Mutational analysis of a nanobody against a bacterial reactive intermediate/imine deaminase

The target is a bacterial reactive intermediate/imine deaminase: MQIYAQTEEAPRPVAQYSQSRMTASGILFVSGQIPINPETGELLKGDIKAETNQVMKNIGAILEANEMSYSDIVKCTVFLTDIRDYSAMNEVYGSFFKDHFPAREAIEVVNLPLGASIEISAIASK

The starting nanobody, numbered sequentially like the target, is: QVQLQESGGGLVQAGGSLRLSCAASGTTKIPFFSGWYRQAPGKEREFVAAIFLGGGTNYADSVKGRFTISRDNAKNTVYLQMNSLKPEDTAVYYCAVRFVDEDWTSLDLYWGQGTQVTVSS

Structure prediction before any mutation:
Amino acid sequence: MQIYAQTEEAPRPVAQYSQSRMTASGILFVSGQIPINPETGELLKGDIKAETNQVMKNIGAILEANEMSYSDIVKCTVFLTDIRDYSAMNEVYGSFFKDHFPAREAIEVVNLPLGASIEISAIASK
Amino acid sequence: QVQLQESGGGLVQAGGSLRLSCAASGTTKIPFFSGWYRQAPGKEREFVAAIFLGGGTNYADSVKGRFTISRDNAKNTVYLQMNSLKPEDTAVYYCAVRFVDEDWTSLDLYWGQGTQVTVSS
Repeated sequence: MQIYAQTEEAPRPVAQYSQSRMTASGILFVSGQIPINPETGELLKGDIKAETNQVMKNIGAILEANEMSYSDIVKCTVFLTDIRDYSAMNEVYGSFFKDHFPAREAIEVVNLPLGASIEISAIASK
Repeated sequence: QVQLQESGGGLVQAGGSLRLSCAASGTTKIPFFSGWYRQAPGKEREFVAAIFLGGGTNYADSVKGRFTISRDNAKNTVYLQMNSLKPEDTAVYYCAVRFVDEDWTSLDLYWGQGTQVTVSS
């Protein structure tokens, strides 16, 4: 749904997405994360393992802010710009789960925001 | 032409408070990322606090519980509320912002010129 039309004569609306949203029943939807360094706001590039690590840490911070952990994730969606990165991504991704893995899909896409090589979204529930 | 103007620095006794402001002009866009950094003489610039467009915040361990970052989108201004100040907080404080272009293909980084905070014991 479009909730914003551009005009120079009125204040611009804020961005039209949330970092996460919690349902009344306690299901947390985490917006897709790219490997942005939270201290510099800069995108990590050139090392899919380091990038995956940063994405998973960004998801973890959002989970923690909602009093959840990686063990509460039930679904992840992984977007890659090069499917040949799958095995390296998977190695790092898997290290964040101890006793279970969420449901998951991983797909190759043409582009991601800011030229990122990976994006991951998550759904979590207690 | 984007310009950042910091204000609110000064001399304060230990235990006191200051509120730093960083106002962006020359644009109607709200930053994707806004951050505060500080540099004491002879030391490297260090991270203090950041706020993302969606509201997520991050703080250096040394300031957690004492400093609060916030944003007023109507004024295009980011604030750093500094409470329980210590002599170790003495530094030049810089704000930095990153704007994302409308196609989400690039980030543009801008720095303020810095404001001095001096905490006396």

All structures and changes in binding described here are computed predictions, unconfirmed by measurement.

Against the target, the CDR3 variant W104F+L109Y is predicted to perform far worse than the template (the best design so far, initially the starting nanobody). Binder W104 packs against target P113 and forms a backbone hydrogen bond with target L114, whereas L109 has no stable contact. The variant yields no reliable pose, so neither mutation can be singled out.

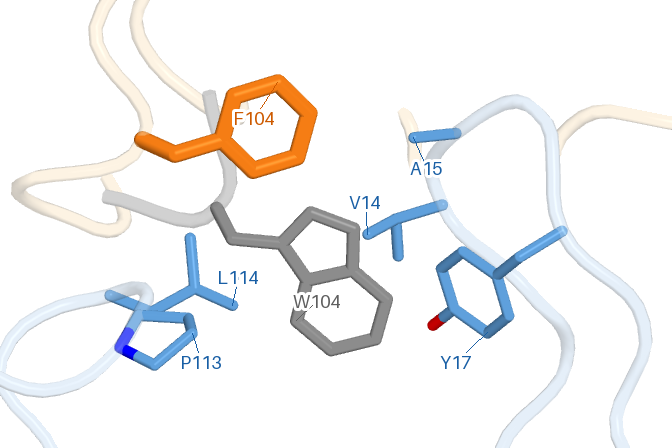
W104F near target V14, A15, Y17, P113 and L114, with the old side chain gray, the new one orange and the target's residues blue. The close-ups each come from a single predicted structure, whose polar contacts are dashed; the discussion ignores those that don't recur across predictions.

With E102R+D108Y, also in CDR3, the binder may well bind more avidly, according to the prediction. Neither position holds a steady contact before or after, so contacts do not explain the gain. Both mutations enter the template.

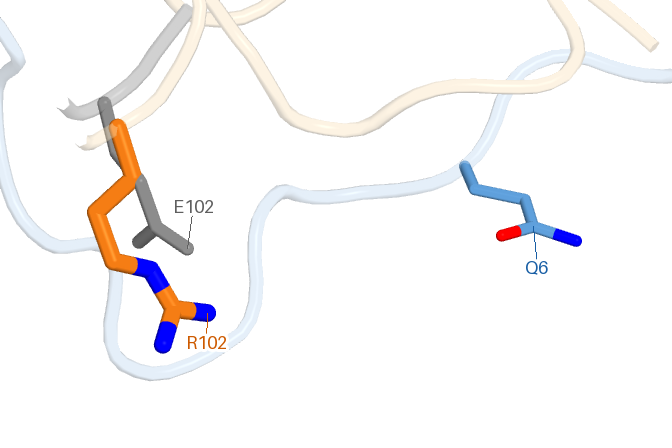
E102R with target Q6.

Computationally, the binder carrying G56I in CDR2 binds comparably to the template. The glycine only grazes target Q19, while isoleucine packs against target Q19 and I62. The site apparently has room for a larger side chain without rewarding this one, and G56 is retained.

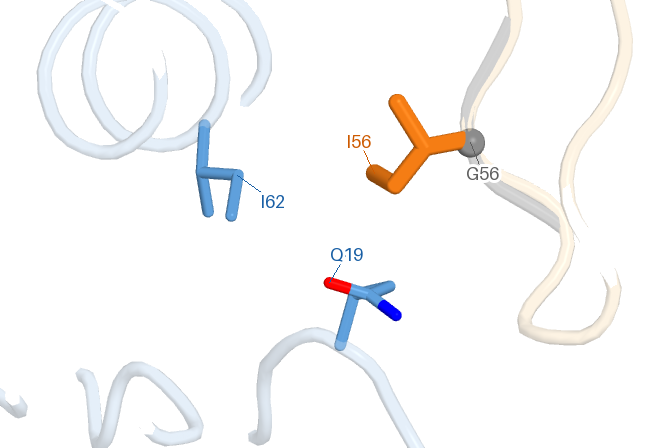
G56I with target Q19 and I62.

It would seem that F33Y in CDR1 leaves predicted affinity lower. Both rings lie against target E39, T40 and G41. The tyrosine adds a hydrogen bond to the E39 backbone, and binder G54 gains a backbone bond with target Q19. These bonds may not repay the cost of removing water from the hydroxyl, and the template keeps phenylalanine.

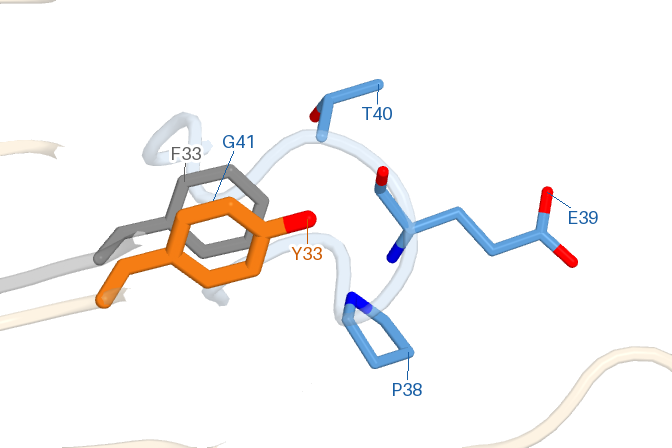
F33Y with target P38, E39, T40 and G41.

The modelled interaction between the target and the L53V+R98Q variant suffers greatly. In the template, CDR2 residue L53 rests on target V14. R98 in CDR3 hydrogen-bonds to the backbone of target T40, packs along G41 and E42, and forms a salt bridge with E42. Neutral glutamine cannot supply that charge pairing, a plausible cause, although valine also shortens the reach of position 53 and no dependable pose emerges.

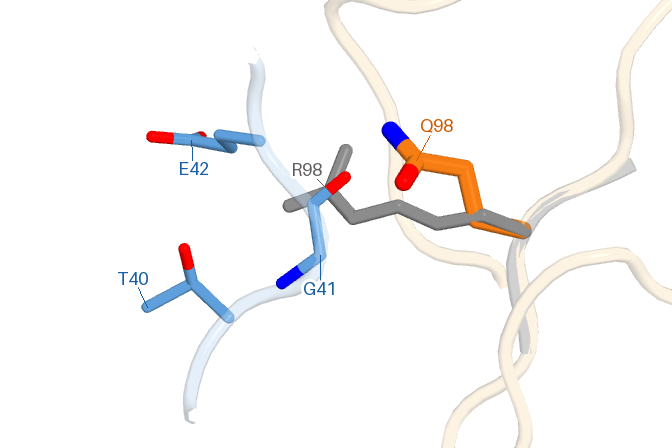
R98Q laid onto the template's pose, with target T40, G41 and E42.

The F33V+L53F+T105D variant is likewise predicted to perform far worse than the template. It removes the ring covering target E39 to G41, enlarges the residue beside target V14, and introduces a charge where CDR3 brushes target L114. Any of these could contribute, and the complex is too uncertain to distinguish them.

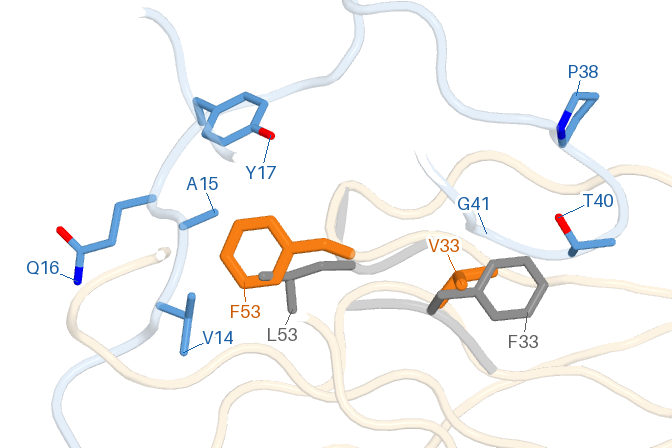
F33V and L53F laid onto the template's pose, with target V14 to Y17, P38, T40 and G41.

With K29S+N58T+S106K, the binder is expected to bind more avidly. In CDR1, position 29 trades a marginal contact with target V14 for one with target R12. T58 in CDR2 packs on target P38 as the asparagine did, and position 106 in CDR3 still only skims target L114. Threonine's methyl group may suit the nonpolar proline ring, but the contacts change too little to assign credit. All three mutations are carried forward.

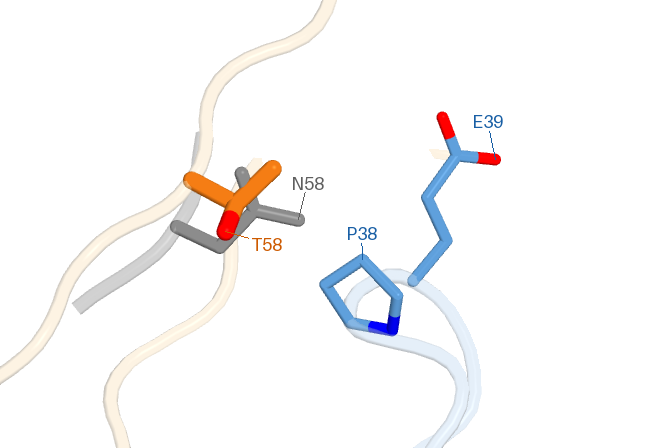
N58T with target P38 and E39.

Computationally, the binder carrying F52P+G56T+T58D in CDR2 binds very unfavorably compared with the template. Proline gives up the packing of F52 on target I36 and P38, and D58 leaves P38 to sit near the like charge of target E39. The binder shifts, with F33 gaining target P38 and L53 losing target A15. Although T56 hydrogen-bonds to target Q19, lost packing and charge repulsion probably outweigh this.

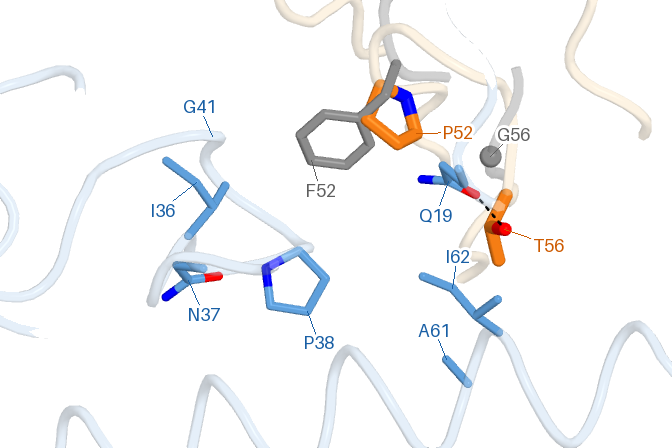
F52P and G56T with target Q19, I36, P38 and neighboring residues.

It would seem that T28H+F32I+R102N leaves predicted affinity much lower. In the template's CDR1, T28 lightly touches target T7, E8 and R12, and F32 packs on target I36. Binder R102 lies near the like charge of target R12. Asparagine should remove that repulsion, yet the variant has no credible pose, perhaps because the F32 ring is lost.

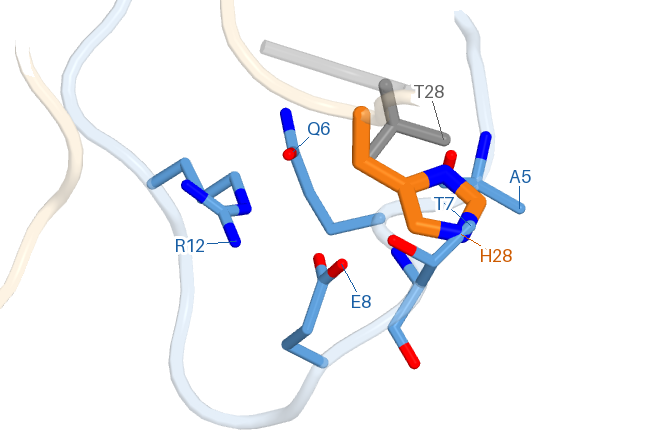
T28H laid onto the template's pose, with target A5 to E8 and R12.

The computed interaction between the target and the CDR3 variant T105Y suffers. Tyrosine, like threonine, makes only glancing contact with target L114. The ring adds bulk without new packing, but the contacts offer no clear reason for the decline.

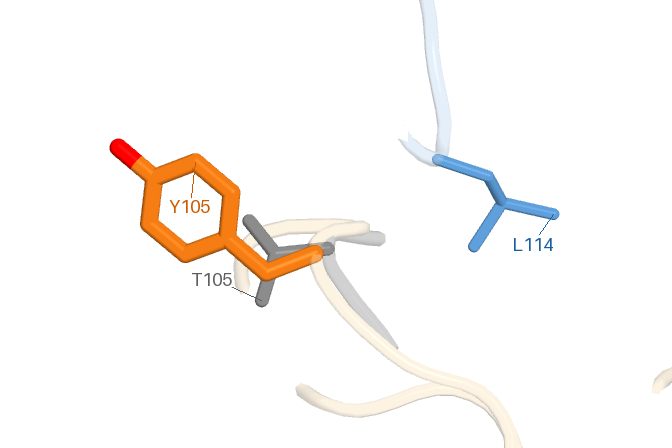
T105Y with target L114.

Against the target, the reversion R102E is predicted to perform on par with the template. The like-charge approach to target R12 disappears and the pose shifts, but glutamate finds no stable partner. The sign of the charge seems to matter little here, hinting that the earlier gain owed more to D108Y, although the background has since changed. R102 stays.

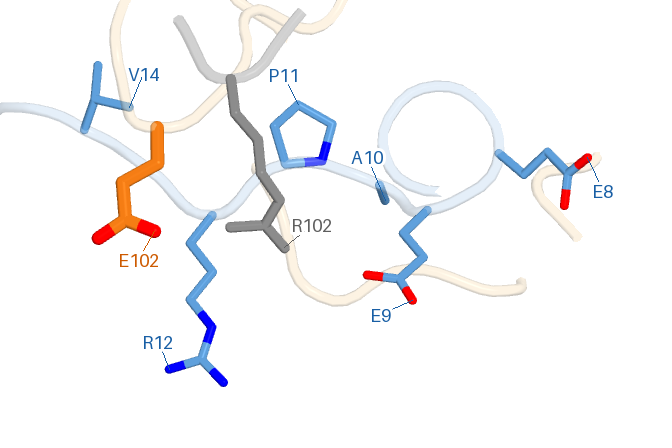
R102E with target E8 to R12 and V14.

With S29T+F52Y+L107A, the binder may well bind far less avidly, as modelled. S29 is only marginally in contact with target R12, but F52 packs on target I36 and P38, and L107 in CDR3 on target L114. A hydroxyl on one nonpolar contact and truncation of another could each be costly. No trustworthy pose is available to decide between them.

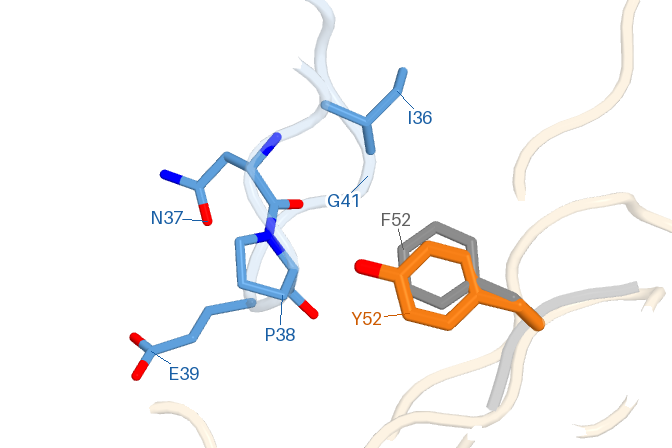
F52Y laid onto the template's pose, with target I36 to E39 and G41.

Computationally, the binder carrying G56N+R102W+W104M binds much less favorably than the template. N56 still only grazes target Q19, and W102 packs against target R12. M104 keeps the backbone bond with target L114, which needs no particular side chain, but loses tryptophan's packing on target P113. The pose shifts and binder T58 leaves target P38, so the loss may be spread over several sites.

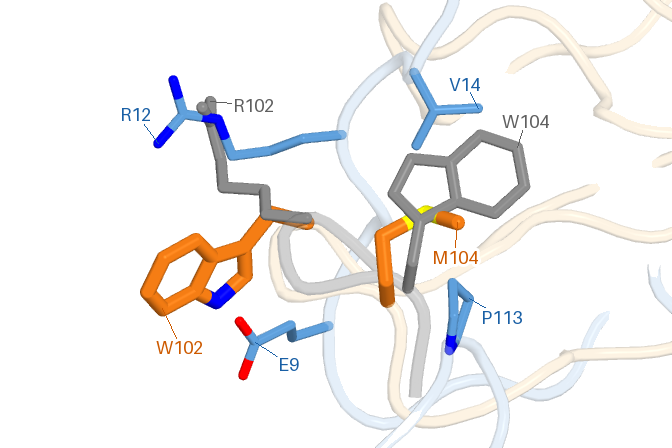
W104M and R102W with target E9, R12, V14 and P113, the old binder laid onto the new pose.

It would seem that F52L leaves predicted affinity higher. Phenylalanine packs on target I36 and P38, whereas leucine only brushes I36. The binder resettles, however, so that F32 also packs on target L114 and G54 forms a backbone hydrogen bond with target Q19. A smaller side chain that remains nonpolar may allow a better fit elsewhere. F52L joins the template.

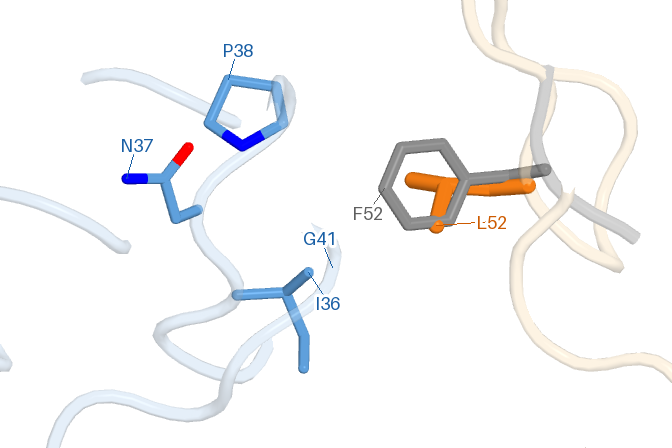
F52L with target I36, N37, P38 and G41.

The predicted interaction between the target and the T28S+L53F+L107V variant suffers severely. Position 28 moves its faint contact from target P13 to A10, and V107 still packs on target L114. F53 lies on target V14 and Y17, where leucine lay on A15 and Y17. In the shifted pose, binder V100 and W104 gain packing on L114, but F32 loses target I36 and G54 loses its bond with target Q19. The larger ring may displace CDR2, though it is never tested alone.

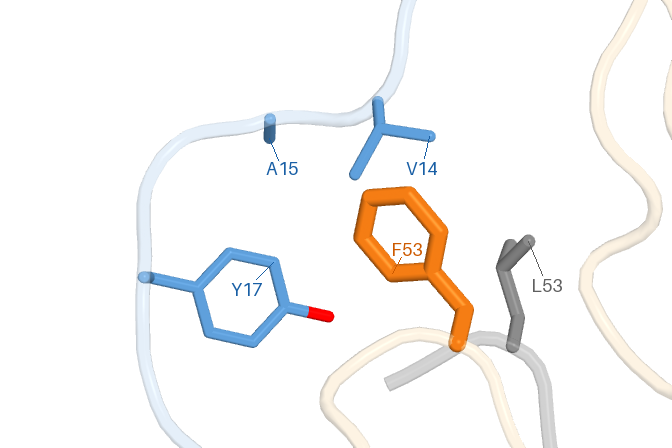
L53F with target V14, A15 and Y17.

Against the target, the CDR3 variant R98K+V100E is predicted to perform far worse than the template. Lysine keeps the positive charge but lacks the broad guanidinium group with which arginine can engage both the target T40 backbone and E42. Glutamate places a charge where valine skirts the nonpolar target L114. The pose is unresolved, and either mutation could be responsible.

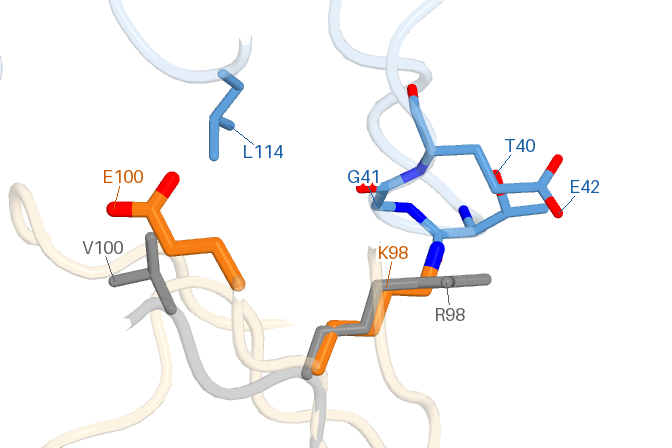
R98K and V100E laid onto the template's pose, with target T40, G41, E42 and L114.

With F32I, the binder is expected to bind far less avidly. Phenylalanine spans target I36 and L114, while isoleucine holds no stable contact, and new packing of binder V100 on L114 in the shifted pose does not compensate. Hydrophobicity alone appears insufficient without the ring's reach. This mutation could also account for the result with T28H+F32I+R102N.

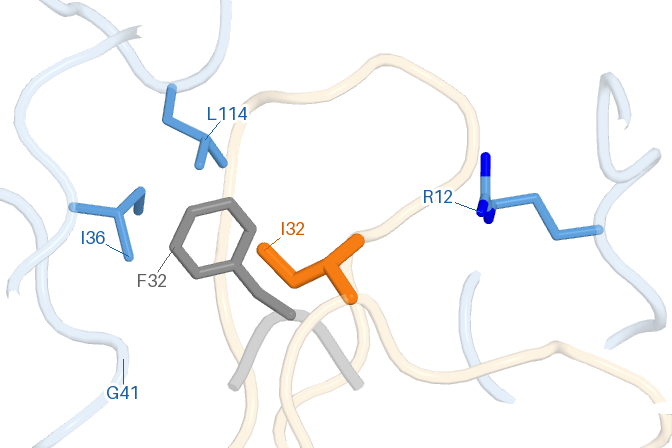
F32I with target R12, I36, G41 and L114.

The best design therefore carries K29S+F52L+N58T+E102R+S106K+D108Y. It has a confidently modelled interface and is predicted to bind far better than the starting nanobody.

Its sequence is: QVQLQESGGGLVQAGGSLRLSCAASGTTSIPFFSGWYRQAPGKEREFVAAILLGGGTTYADSVKGRFTISRDNAKNTVYLQMNSLKPEDTAVYYCAVRFVDRDWTKLYLYWGQGTQVTVSS

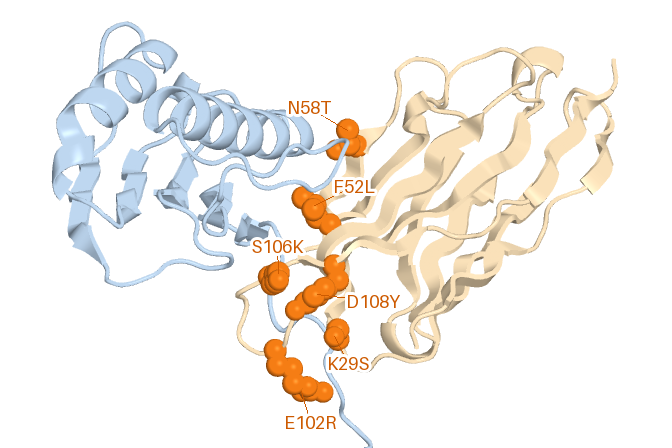
The final complex, with the target pale blue, the binder pale orange and side chains that differ from the start as orange spheres.

The predictions favor a binder that covers three loop regions of this target. Along target I36 to E42, they favor phenylalanine at binder position 32, bridging I36 and L114, and at position 33, against E39 to G41. Binder T58 rests on P38, framework Y37 bonds to the E39 backbone, and framework F47 packs on E39. Arginine at 98 pairs with E42 and the T40 backbone, and both variants replacing it fare badly, though each carries a second mutation. Along target P13 to Q19, binder I30 and R102 meet P13, N73 meets V14, L53 packs on A15 and Y17, and the G54 backbone bonds to Q19. Target L114 is held by the backbone of binder W104 and the nonpolar side chain of L107.

At binder position 52, the predictions prefer leucine to phenylalanine, while positions 56 and 102 show some tolerance. They disfavor isoleucine at 32 and tyrosine at 33 or 105. Less certainly, since the evidence comes from combined mutations, they disfavor resizing L53, shrinking W104 or L107, and placing an acid near target E39 or L114. Throughout, the overall fit of the loops appears to matter more than any added hydrogen bond or contact.